Biochemist: The target is a 3'-5' exonuclease from Pteriomorphia: MEEMQEEVNKKNDEKVQKRKEDIIKQKNTKFDKALQSAKQKFKEEKKEATSQVFDQIMNEQTKEMKFEGKLIYSSHTNDCNMLCEEIEMALCDLTEAFVGFDMEWPVSYRVGKEDKTALIQICTAPDTCYLFHISCMGCIPSNLKSLLLNKHIKKVGVNIESDIWKLERDFDIHVIDIIKNSMEDIGVLANKILGCKENWSLEGLVKHLFNHKINKDPILRKGDWSKYPLSEEQKCYAATDAYVSYKVYEKLVNM

The starting nanobody, numbered sequentially, is: QVQLVETGGGLVQAGGSLRLSCAASGRTFRAYYMAWFRQAPGTEREFVALIPPGGDTRYADSVKGRFVISRDNDKNMAYLQMNSLKSEDTAIYYCGAFRYSFNSGGGFYLTEEYWGQGTQVTVSS

A model of the two together, with the target as the first chain:
């Protein structure tokens, strides 16, 4: 009688203790989950707020990069030949001569038709850019051909190989030696120097390296590049692309 | 992936100077924007200085002419030279490293963001 009653009391005490232990475990598990959720939420809020502030600063701090130096606009064959000879003479003694390079042509709306190159831009120094309006010249002048074919003067730009092949299509120039020996795609160079695999635009490089922007006005970009004379806006736009290619190359090789 | 460690904090008299250092480990440092932010008690974290991969620096107006951010890409280091310190410069200073993508959808967006644990700067009068 007493022995059976003591055993029942012991079993009841064990059940009560088990329930207390189970309640404590459930509370601890719920607390741990709530703590982990609160920690994760705090991390996400801190990261999002900081990222928003940084993006705002990046946008507010963005300066425009444009060419403001000596712009030399040439629309005559004899003048172009003289200027190209002067460029080669100025660059001939440099160990690693390079020029910022770009080209412009009118937009064609006919499938499979591409207008001839109207403008060749050459930035030879941070303060000097040449615009050769070759559509006004009837041909590509001989000394401009010589400058482009000069293996000791590197032409630099984004997707520049496409532009160089267009020179062969548009004019009587054999360009394979330029492609092999005297051009540099600054998007490819950027990937090598920075250790990345981006498909760079010129705007992307300028933003990434300098936190600057360039004017990409679609009206100017798609304007009639064969019309004489070019507007002051067209001249600044065209010179800026060659200048920015020069500046990007210069920065990359000195990093 | 990238770890940032700030050093050079401490106590300094008003008008004095400190140089903060940020050591980066991990991936290629050359691809990152480096920045300094600071946070005083009871305030939001505020921008101090920024240096892009290309080195063209930016500053908050409150520190212009007094602070100089720099980087050494060979040593994976960013620096903040802090001159003419004022009591309002007292804060925890954080180094940040940021990377953008430039070819997704034709836009620019932040893809990587790393922070150090911070270093205390205290300016006494």
């Amino acid at each position: 009688m007493e022995e059976m009653q003591e055993e029942v009391n012991k079993k009841n005490d064990e059940k009560v203790q088990k329930r207390k232990e189970d309640i404590i475990k459930q509370k601890n598990t719920k607390f741990d989950k709530a703590l982990q959720s609160a920690k994760q939420k705090f991390k996400e809020e801190k990261k999002e707020a900081t990222s928003q502030v940084f993006d705002q600063i990046m946008n507010e701090q963005t300066k425009e990069m444009k060419f403001e130096g000596k712009l030399i606009y040439s629309s005559h064959t004899n003048d172009c030949n003289m200027l190209c000879e002067e460029i080669e003479m100025a660059l001939c003694d440099l160990t690693e001569a390079f020029v910022g390079f770009d080209m412009e042509w009118p937009v064609s709306y006919r499938v499979g038709k591409e207008d001839k190159t109207a403008l060749i831009q050459i930035c030879t120094a941070p303060d000097t850019c040449y615009l050769f309006h070759i559509s006004c010249m009837g041909c590509i002048p001989s000394n401009l051909k010589s400058l482009l074919l000069n293996k000791h003067i590197k032409k630099v730009g984004v997707n520049i190989e496409s532009d160089i092949w267009k020179l062969e299509r548009d004019f009587d120039i054999h360009v394979i030696d330029i492609i092999k020996n005297s051009m540099e795609d600054i998007g490819v160079l950027a990937n090598k120097i920075l250790g990345c695999k981006e498909n760079w635009s010129l705007e992307g490089l300028v933003k990434h390296l300098f936190n600057h922007k360039i004017n990409k006005d679609p009206i100017l970009r798609k304007g009639d590049w064969s019309k004489y004379p070019l507007s002051e806006e067209q001249k600044c736009y065209a010179a800026t692309d060659a200048y920015v290619s020069y500046k990007v190359y210069e920065k990359l090789v000195n990093m | 992936q990238v770890q940032l460690v700030e050093t050079g904090g401490g106590l300094v008299q008003a008008g004095g100077s400190l140089r903060l250092s940020c050591a980066a480990s991990g991936r290629t440092f050359r691809a990152y924007y480096m920045a300094w932010f600071r946070q005083a008690p009871g305030t939001e974290r505020e921008f101090v200085a920024l240096i892009p991969p290309g080195g063209d620096t930016r500053y908050a107006d409150s520190v212009k002419g007094r602070f100089v951010i720099s980087r050494d890409n060979d040593k994976n280091m960013a620096y903040l030279q802090m001159n003419s310190l004022k009591s309002e410069d007292t804060a925890i200073y954080y180094c940040g490293a940021f990377r953008y993508s430039f070819n997704s959808g034709g836009g620019f967006y932040l893809t990587e963001e790393y922070w150090g644990q911070g270093t205390q700067v205290t300016v006494s009068s």

Structural biologist: All structures and binding changes here are computed predictions, not laboratory measurements.

Biochemist: The first candidate changes the binder's Tyr33 to His in CDR1, Pro52 to Phe in CDR2 and Phe102 to Tyr in CDR3. Tyr33 contacts target Phe54, Met58, Lys207, His208 and Asn211; the others only graze the target. Does it bind less or more avidly?

Structural biologist: More avidly, by prediction, so it becomes the parent sequence. In a shifted pose, His33 keeps only target Met58, while Phe52 meets Met58 and Asn211. Tyr102 lies against target Trp200, Gly204 and Lys207 and hydrogen-bonds to His208. The better-seated rings plausibly outweigh the losses.

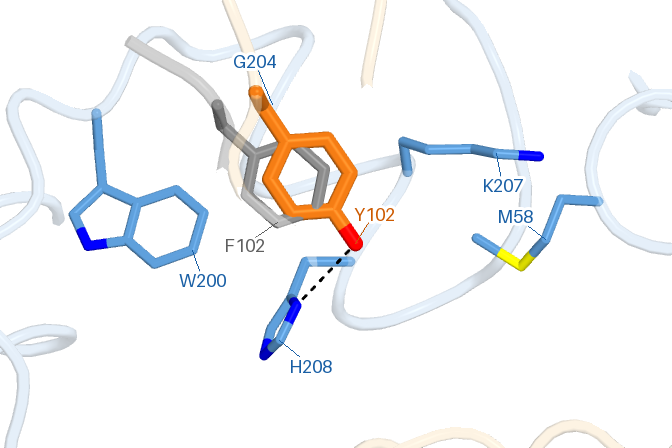
Phe102 to Tyr near target Trp200 and His208, with the old side chain gray, the new orange and target residues blue. Throughout, dashed lines are the polar contacts of just the one model drawn; the text goes by what most predictions agree on, which may be fewer bonds.

Biochemist: Next come Phe52 to Tyr and, in CDR3, Ser101 to Ala, Tyr102 to Trp and Leu110 to Phe. Ser101 hydrogen-bonds to target Glu198, and Leu110 brushes Ser51. Tell me what this does to affinity.

Structural biologist: It lowers predicted affinity. Tyr52 and Trp102 find new hydrogen bonds, but those to target Glu198 and His208 disappear, and Phe110 has no steady partner. The pose also shifts, pulling the binder's Phe47 and Phe98 off the target, which may explain the drop.

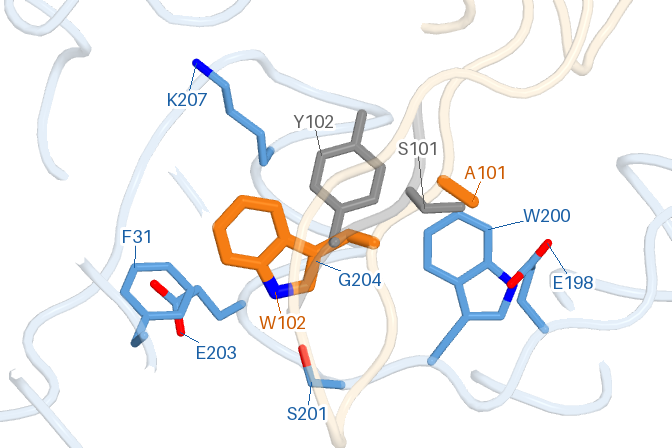
Tyr102 to Trp and Ser101 to Ala near target Glu198, Ser201 and Gly204.

Biochemist: Take Thr28 to His in CDR1, with Phe98 to Leu, Leu110 to Trp and Glu113 to His in CDR3. Thr28 touches target Gly195, Phe98 touches Phe54, and Glu113 skims Thr50 and Ser51. Is the hold reduced?

Structural biologist: Yes, the modelled hold is reduced. His28 and Leu98 keep their partners, Trp110 reaches target Phe54, Asp55 and Met58, and His113 meets Lys47. However, the binder's Tyr102 leaves target His208, so the added bulk may unsettle the loop.

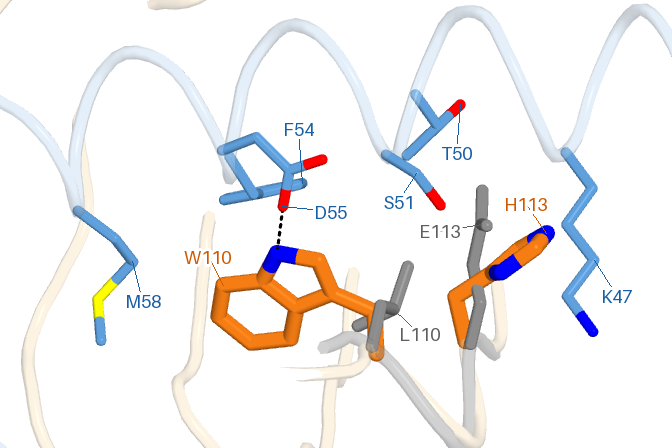
Glu113 to His and Leu110 to Trp near target Lys47, Phe54 and Asp55.

Biochemist: What happens to binding with Met34 to Phe in CDR1, Gly54 to Ala in CDR2 and Tyr100 to Arg in CDR3? Met34 has no steady contact, Gly54's backbone bonds to target Lys251, and Tyr100 rests on Met58.

Structural biologist: It is predicted to fall sharply. Phe34 stays uninvolved, and Arg100 lies against target Phe54 and Met58 without a salt bridge. Ala54 touches target Leu209 but loses the backbone bond, perhaps because this turn needs glycine's flexibility.

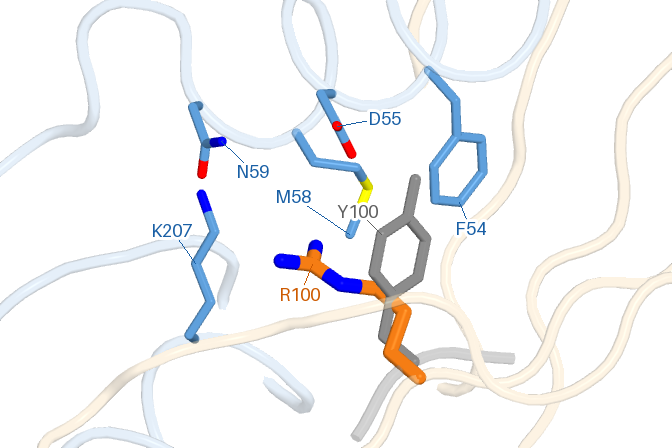
Tyr100 to Arg near target Phe54, Asp55 and Met58.

Biochemist: Do His33 to Tyr, Tyr102 to Phe, Ser104 to Pro and Gly107 to Asp leave binding intact? The last two sit in CDR3 without steady contacts.

Structural biologist: Yes, predicted binding is essentially untouched, and the parent sequence stays. Phe102 keeps only target Gly204, but Tyr33 hydrogen-bonds to His208, possibly compensating. Pro104 and Asp107 make little or no contact.

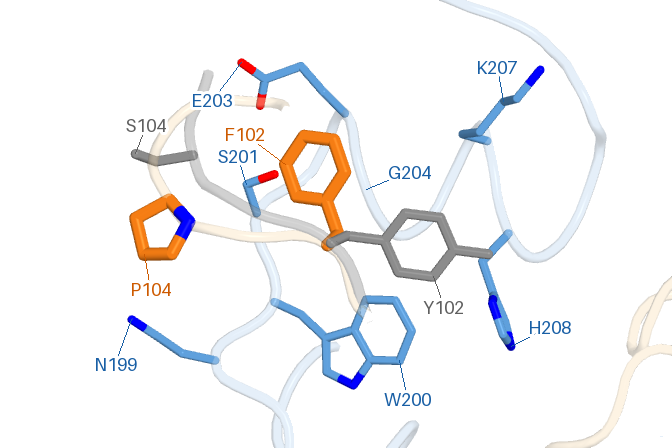
Tyr102 to Phe and Ser104 to Pro near target Asn199, Gly204 and His208.

Biochemist: Evaluate Gly54 to Ala, Tyr100 to Arg and Tyr102 to Phe together, at positions touching target Lys251, Met58 and His208 respectively.

Structural biologist: Computed affinity decreases. The pose shifts, Ala54 retains the backbone bond, and Arg100 forms a salt bridge with target Asp55. Phe102 again keeps only target Gly204, this time without Tyr33 to compensate, which may be the cost.

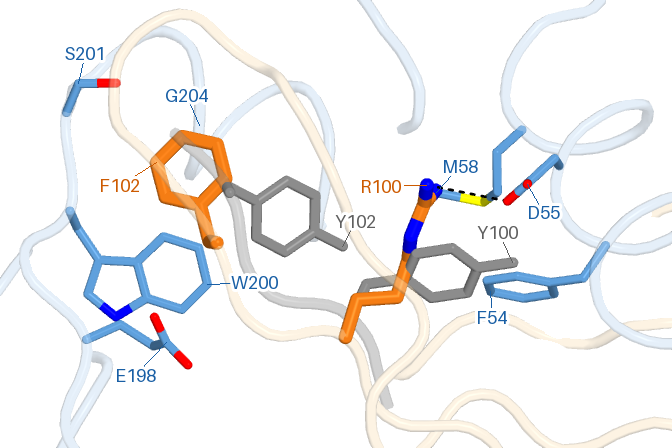
Tyr102 to Phe and Tyr100 to Arg near target Asp55 and Gly204, with the old binder laid onto the new pose.

Biochemist: Now combine Gly54 to Ala, Arg58 to Lys, Tyr102 to Phe and Leu110 to Ser. Arg58, in CDR2, touches target Ile57 and pairs with Glu60. Is binding less or more avid?

Structural biologist: Far less avid, by prediction. The binder has no reliable placement, so contacts cannot explain it. Every candidate carrying Ala54 has fared worse, though always alongside other replacements.

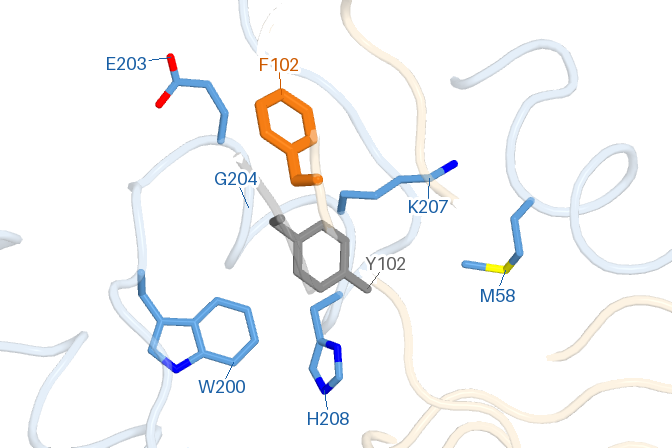
Tyr102 to Phe near target Gly204, Lys207 and His208.

Biochemist: Tell me what Arg58 to Lys, Gly107 to Asp, Phe108 to Pro and Leu110 to Gly do to affinity. Phe108, in CDR3, lies against target Met58, Asn59 and Lys207.

Structural biologist: They raise predicted affinity greatly, giving the new parent sequence. The pose shifts and Lys58 hydrogen-bonds to target Gln61. The binder's Asp107 and Asp56 pair with target Lys216 and Lys251, respectively. Pro108 and Gly110 contribute little contact but may reshape the loop, since Asp107 previously found no partner.

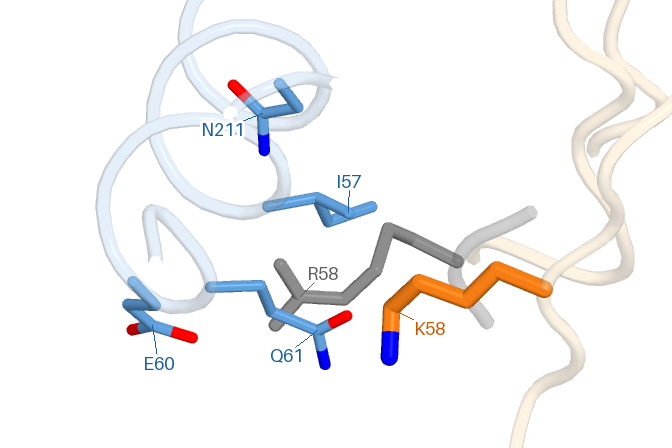
Arg58 to Lys near target Ile57, Glu60 and Gln61.

Biochemist: Consider Ala31 to Ser in CDR1, with Tyr102 to Ile and Gly106 to Asn in CDR3. Ala31 touches target Leu194 and His208; Tyr102 spans Glu198, Trp200, Gly204 and His208; Gly106 skims Ser201 and Gly204. Does the hold weaken?

Structural biologist: Yes, greatly in the model. Ser31 preserves its contacts, but Ile102 loses target Gly204 and His208, and Asn106 has no steady partner. Salt bridges to target Glu198 and Lys216 also vanish, suggesting a disturbed CDR3.

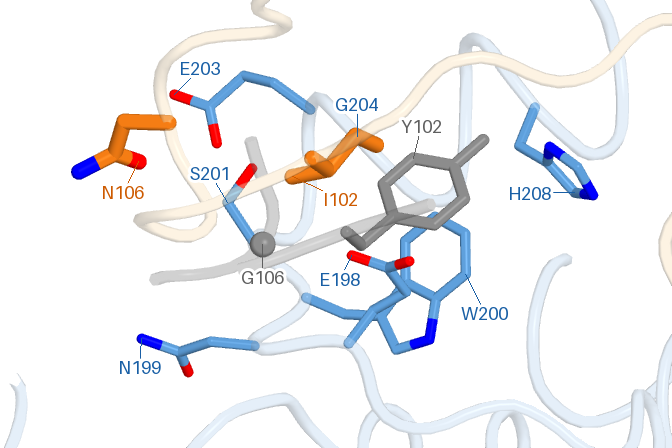
Tyr102 to Ile and Gly106 to Asn near target Trp200, Gly204 and His208.

Biochemist: What happens with Lys58 to Arg, Phe98 to Leu, Tyr102 to Ala and Gly105 to Tyr? Gly105, in CDR3, just brushes target Ser201.

Structural biologist: Predicted binding drops steeply. Arg58 trades target Gln61 for Ile57, and Leu98 keeps Phe54. Tyr105 takes over the target His208 contact that Ala102 cannot make, apparently not enough to offset lost salt bridges to Lys216 and Lys251.

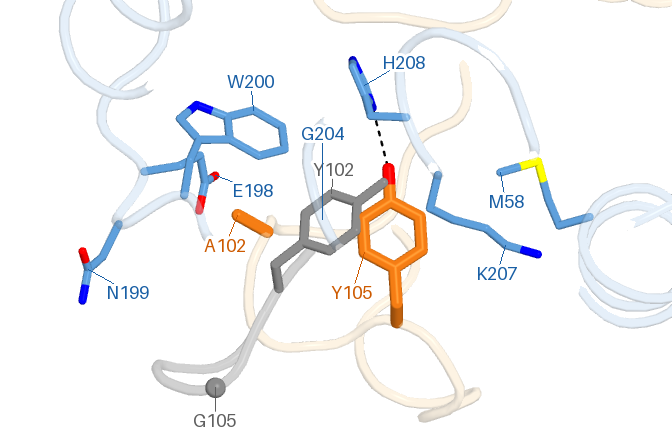
Tyr102 to Ala and Gly105 to Tyr near target Trp200, Lys207 and His208.

Biochemist: Does binding survive Thr28 to Ile, Tyr102 to Phe and Gly106 to Ser? Thr28 still touches target Gly195.

Structural biologist: No, predicted binding is badly impaired. Ile28 keeps that contact and Ser106 hydrogen-bonds to target Lys216, while Phe102 loses His208. The contacts hardly explain so large a fall; possibly the loop needs glycine at 106.

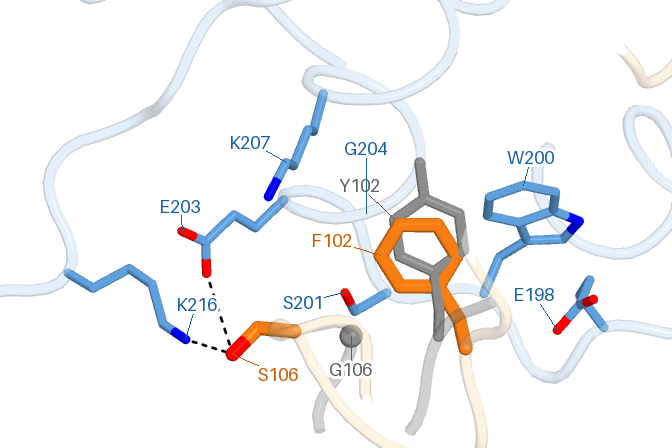
Tyr102 to Phe and Gly106 to Ser near target Trp200, Glu203 and Lys216.

Biochemist: Evaluate Pro53 to Ser in CDR2, with Phe98 to Ser and Arg99 to His in CDR3. Pro53 grazes target His208, Phe98 touches Phe54, and Arg99 pairs with Glu198.

Structural biologist: There is no discernible predicted effect, so the parent sequence stands. In a shifted pose, Ser53 hydrogen-bonds to target His208, Ser98 still touches Phe54, and His99 hydrogen-bonds to Glu198. These may balance the bonds that the binder's Ala31 and His33 lose.

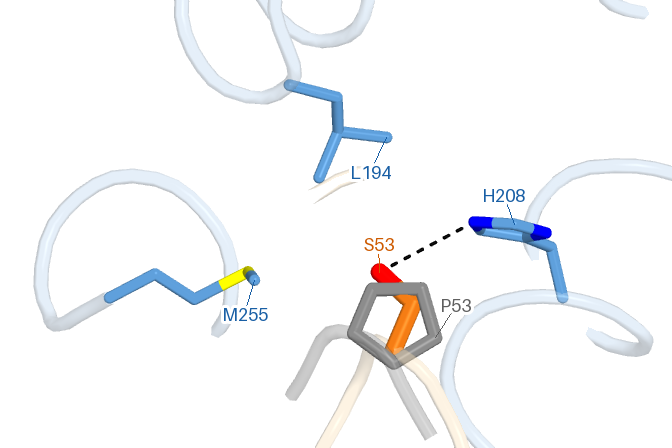
Pro53 to Ser near target Leu194, His208 and Met255.

Biochemist: Take Asp56 to Pro in CDR2, with Tyr100 to Lys, Ser104 to Arg and Gly105 to Ser. Asp56 pairs with target Lys251, Tyr100 touches Phe54, Met58 and Lys207, and the others make glancing contacts. Less or more avid?

Structural biologist: Less avid, as computed. Pro56 meets target Phe210 and Lys100 pairs with Asp55, while Arg104 and Ser105 stay peripheral. Losing the salt bridges to target Lys251 and Lys216 probably outweighs those gains.

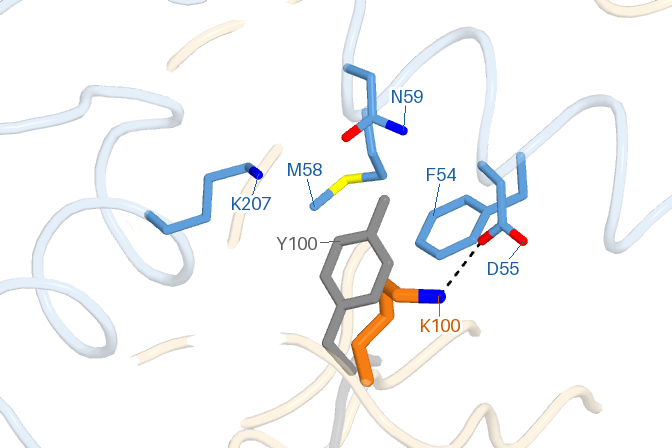
Tyr100 to Lys near target Phe54, Asp55 and Met58.

Biochemist: Tell me what Met34 to Phe, Tyr100 to Arg and Ser101 to Tyr do to affinity. Met34 still lacks a steady contact, and Ser101 now only grazes target Glu198.

Structural biologist: They raise predicted affinity and are carried forward. Arg100 touches target Phe54, pairs with Asp55 and hydrogen-bonds to Asn59. Tyr101 rests against target Glu198, while Phe34 stays uninvolved. These gains seem to outweigh Tyr102's lost hydrogen bond. Arg100 appeared in poorer candidates too, always with Ala54, so context probably matters.

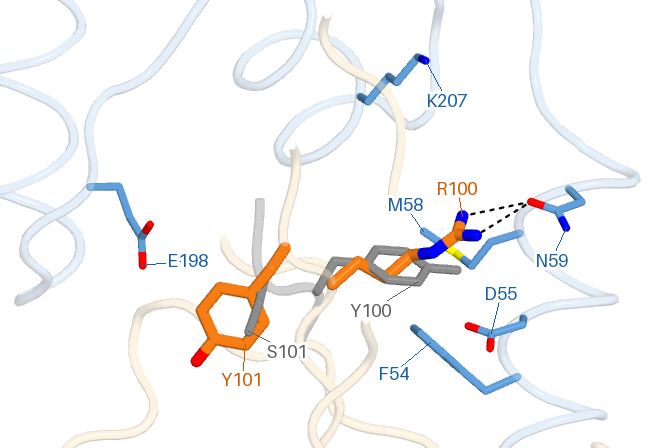
Tyr100 to Arg and Ser101 to Tyr near target Asp55, Asn59 and Glu198.

Biochemist: Consider Leu50 to Phe in CDR2, with Tyr102 to Asn, Asp107 to Tyr and Thr111 to His in CDR3. Leu50 skims target Phe54 and Met58; Tyr102 touches Gly204, Lys207 and His208; Asp107 pairs with Lys216; Thr111 contacts Phe54 and Asp55. Is the hold reduced?

Structural biologist: Yes, the predicted hold is far weaker, with no trustworthy pose to inspect. Changing three CDR3 anchors at once may be responsible.

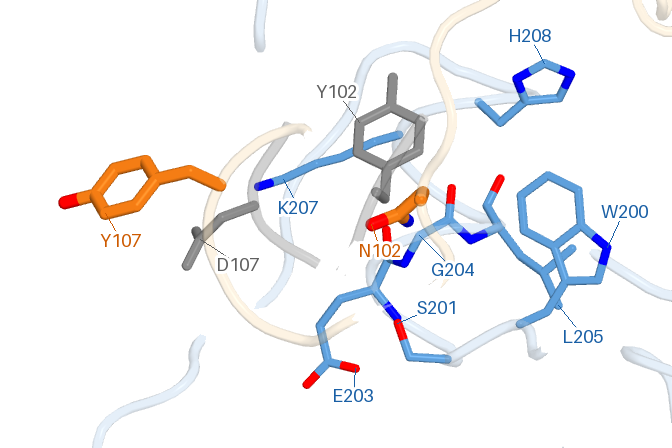
Tyr102 to Asn and Asp107 to Tyr near target Lys207 and His208, with the variant laid onto the earlier design's pose.

Biochemist: What happens with Leu50 to Phe, Phe98 to Ile, Arg100 to Ile and Tyr102 to Trp? Phe98 and Arg100 both touch target Phe54.

Structural biologist: Binding is predicted to go down. The pose shifts, Phe50 reaches target Val53 and Ile57, and Trp102 hydrogen-bonds to His208. But both isoleucines leave target Phe54 and the Asp55 salt bridge goes, likely costing more.

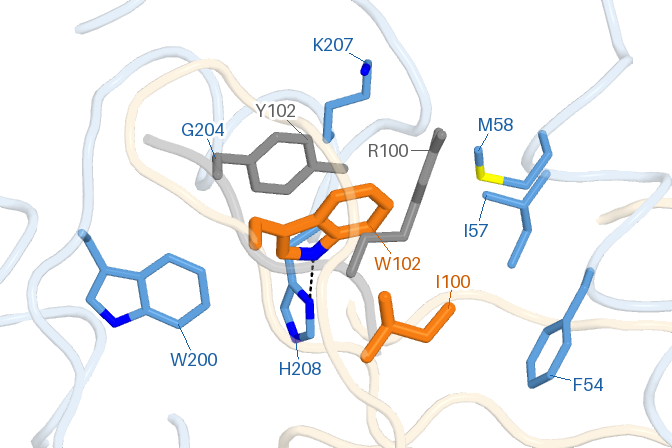
Tyr102 to Trp and Arg100 to Ile near target Phe54, Ile57 and His208.

Biochemist: Do Phe98 to Trp, Arg100 to His and Ser104 to Asn leave binding intact? Ser104 only brushes target Ser201.

Structural biologist: No, they impair predicted binding. In a shifted pose, Trp98 covers target Phe54 and Met58, and Asn104 remains peripheral. Shorter and mostly uncharged, His100 keeps only a hydrogen bond to target Asp55, plausibly a poor substitute for arginine's contacts.

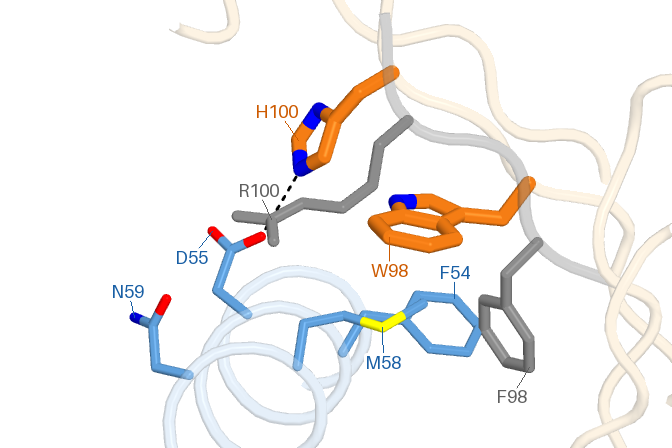
Arg100 to His and Phe98 to Trp near target Phe54, Asp55 and Met58.

Biochemist: Which design is best overall?

Structural biologist: The candidate that adds Phe34, Arg100 and Tyr101 together, predicted to bind far better than the start: QVQLVETGGGLVQAGGSLRLSCAASGRTFRAYHFAWFRQAPGTEREFVALIFPGGDTKYADSVKGRFVISRDNDKNMAYLQMNSLKSEDTAIYYCGAFRRYYNSGGDPYGTEEYWGQGTQVTVSS

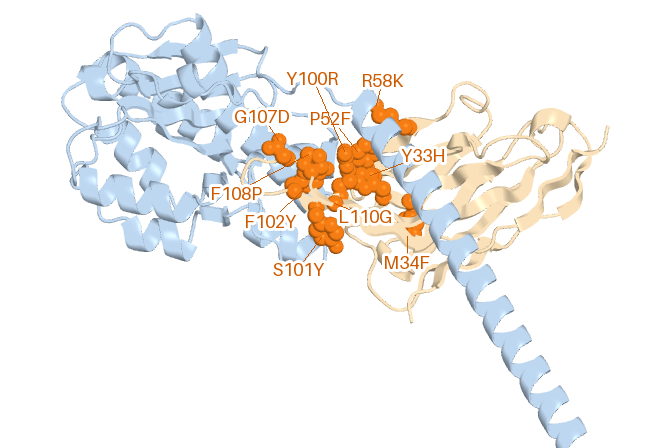
The final complex, target pale blue and binder pale orange, with side chains that differ from the start as orange spheres.

Biochemist: What does this target want from a binder?

Structural biologist: The predictions favor covering the target's helical patch of Phe54, Ile57 and Met58 with rings, here the binder's His33, Phe52, Phe98 and framework Phe37 and Phe47, although position 98 can accept serine. They also favor Tyr102 against target Gly204, Lys207 and His208.

Around these, they favor complementary charges: binder Asp56 and Asp107 facing target Lys251 and Lys216, and binder Arg99 and Arg100 facing target Glu198 and Asp55. They disfavor losing those acids, enlarging the binder's Gly54 or Gly106, placing a non-aromatic residue at 102, or adding bulk at 110. Replacements always came in groups, so each preference remains an inference.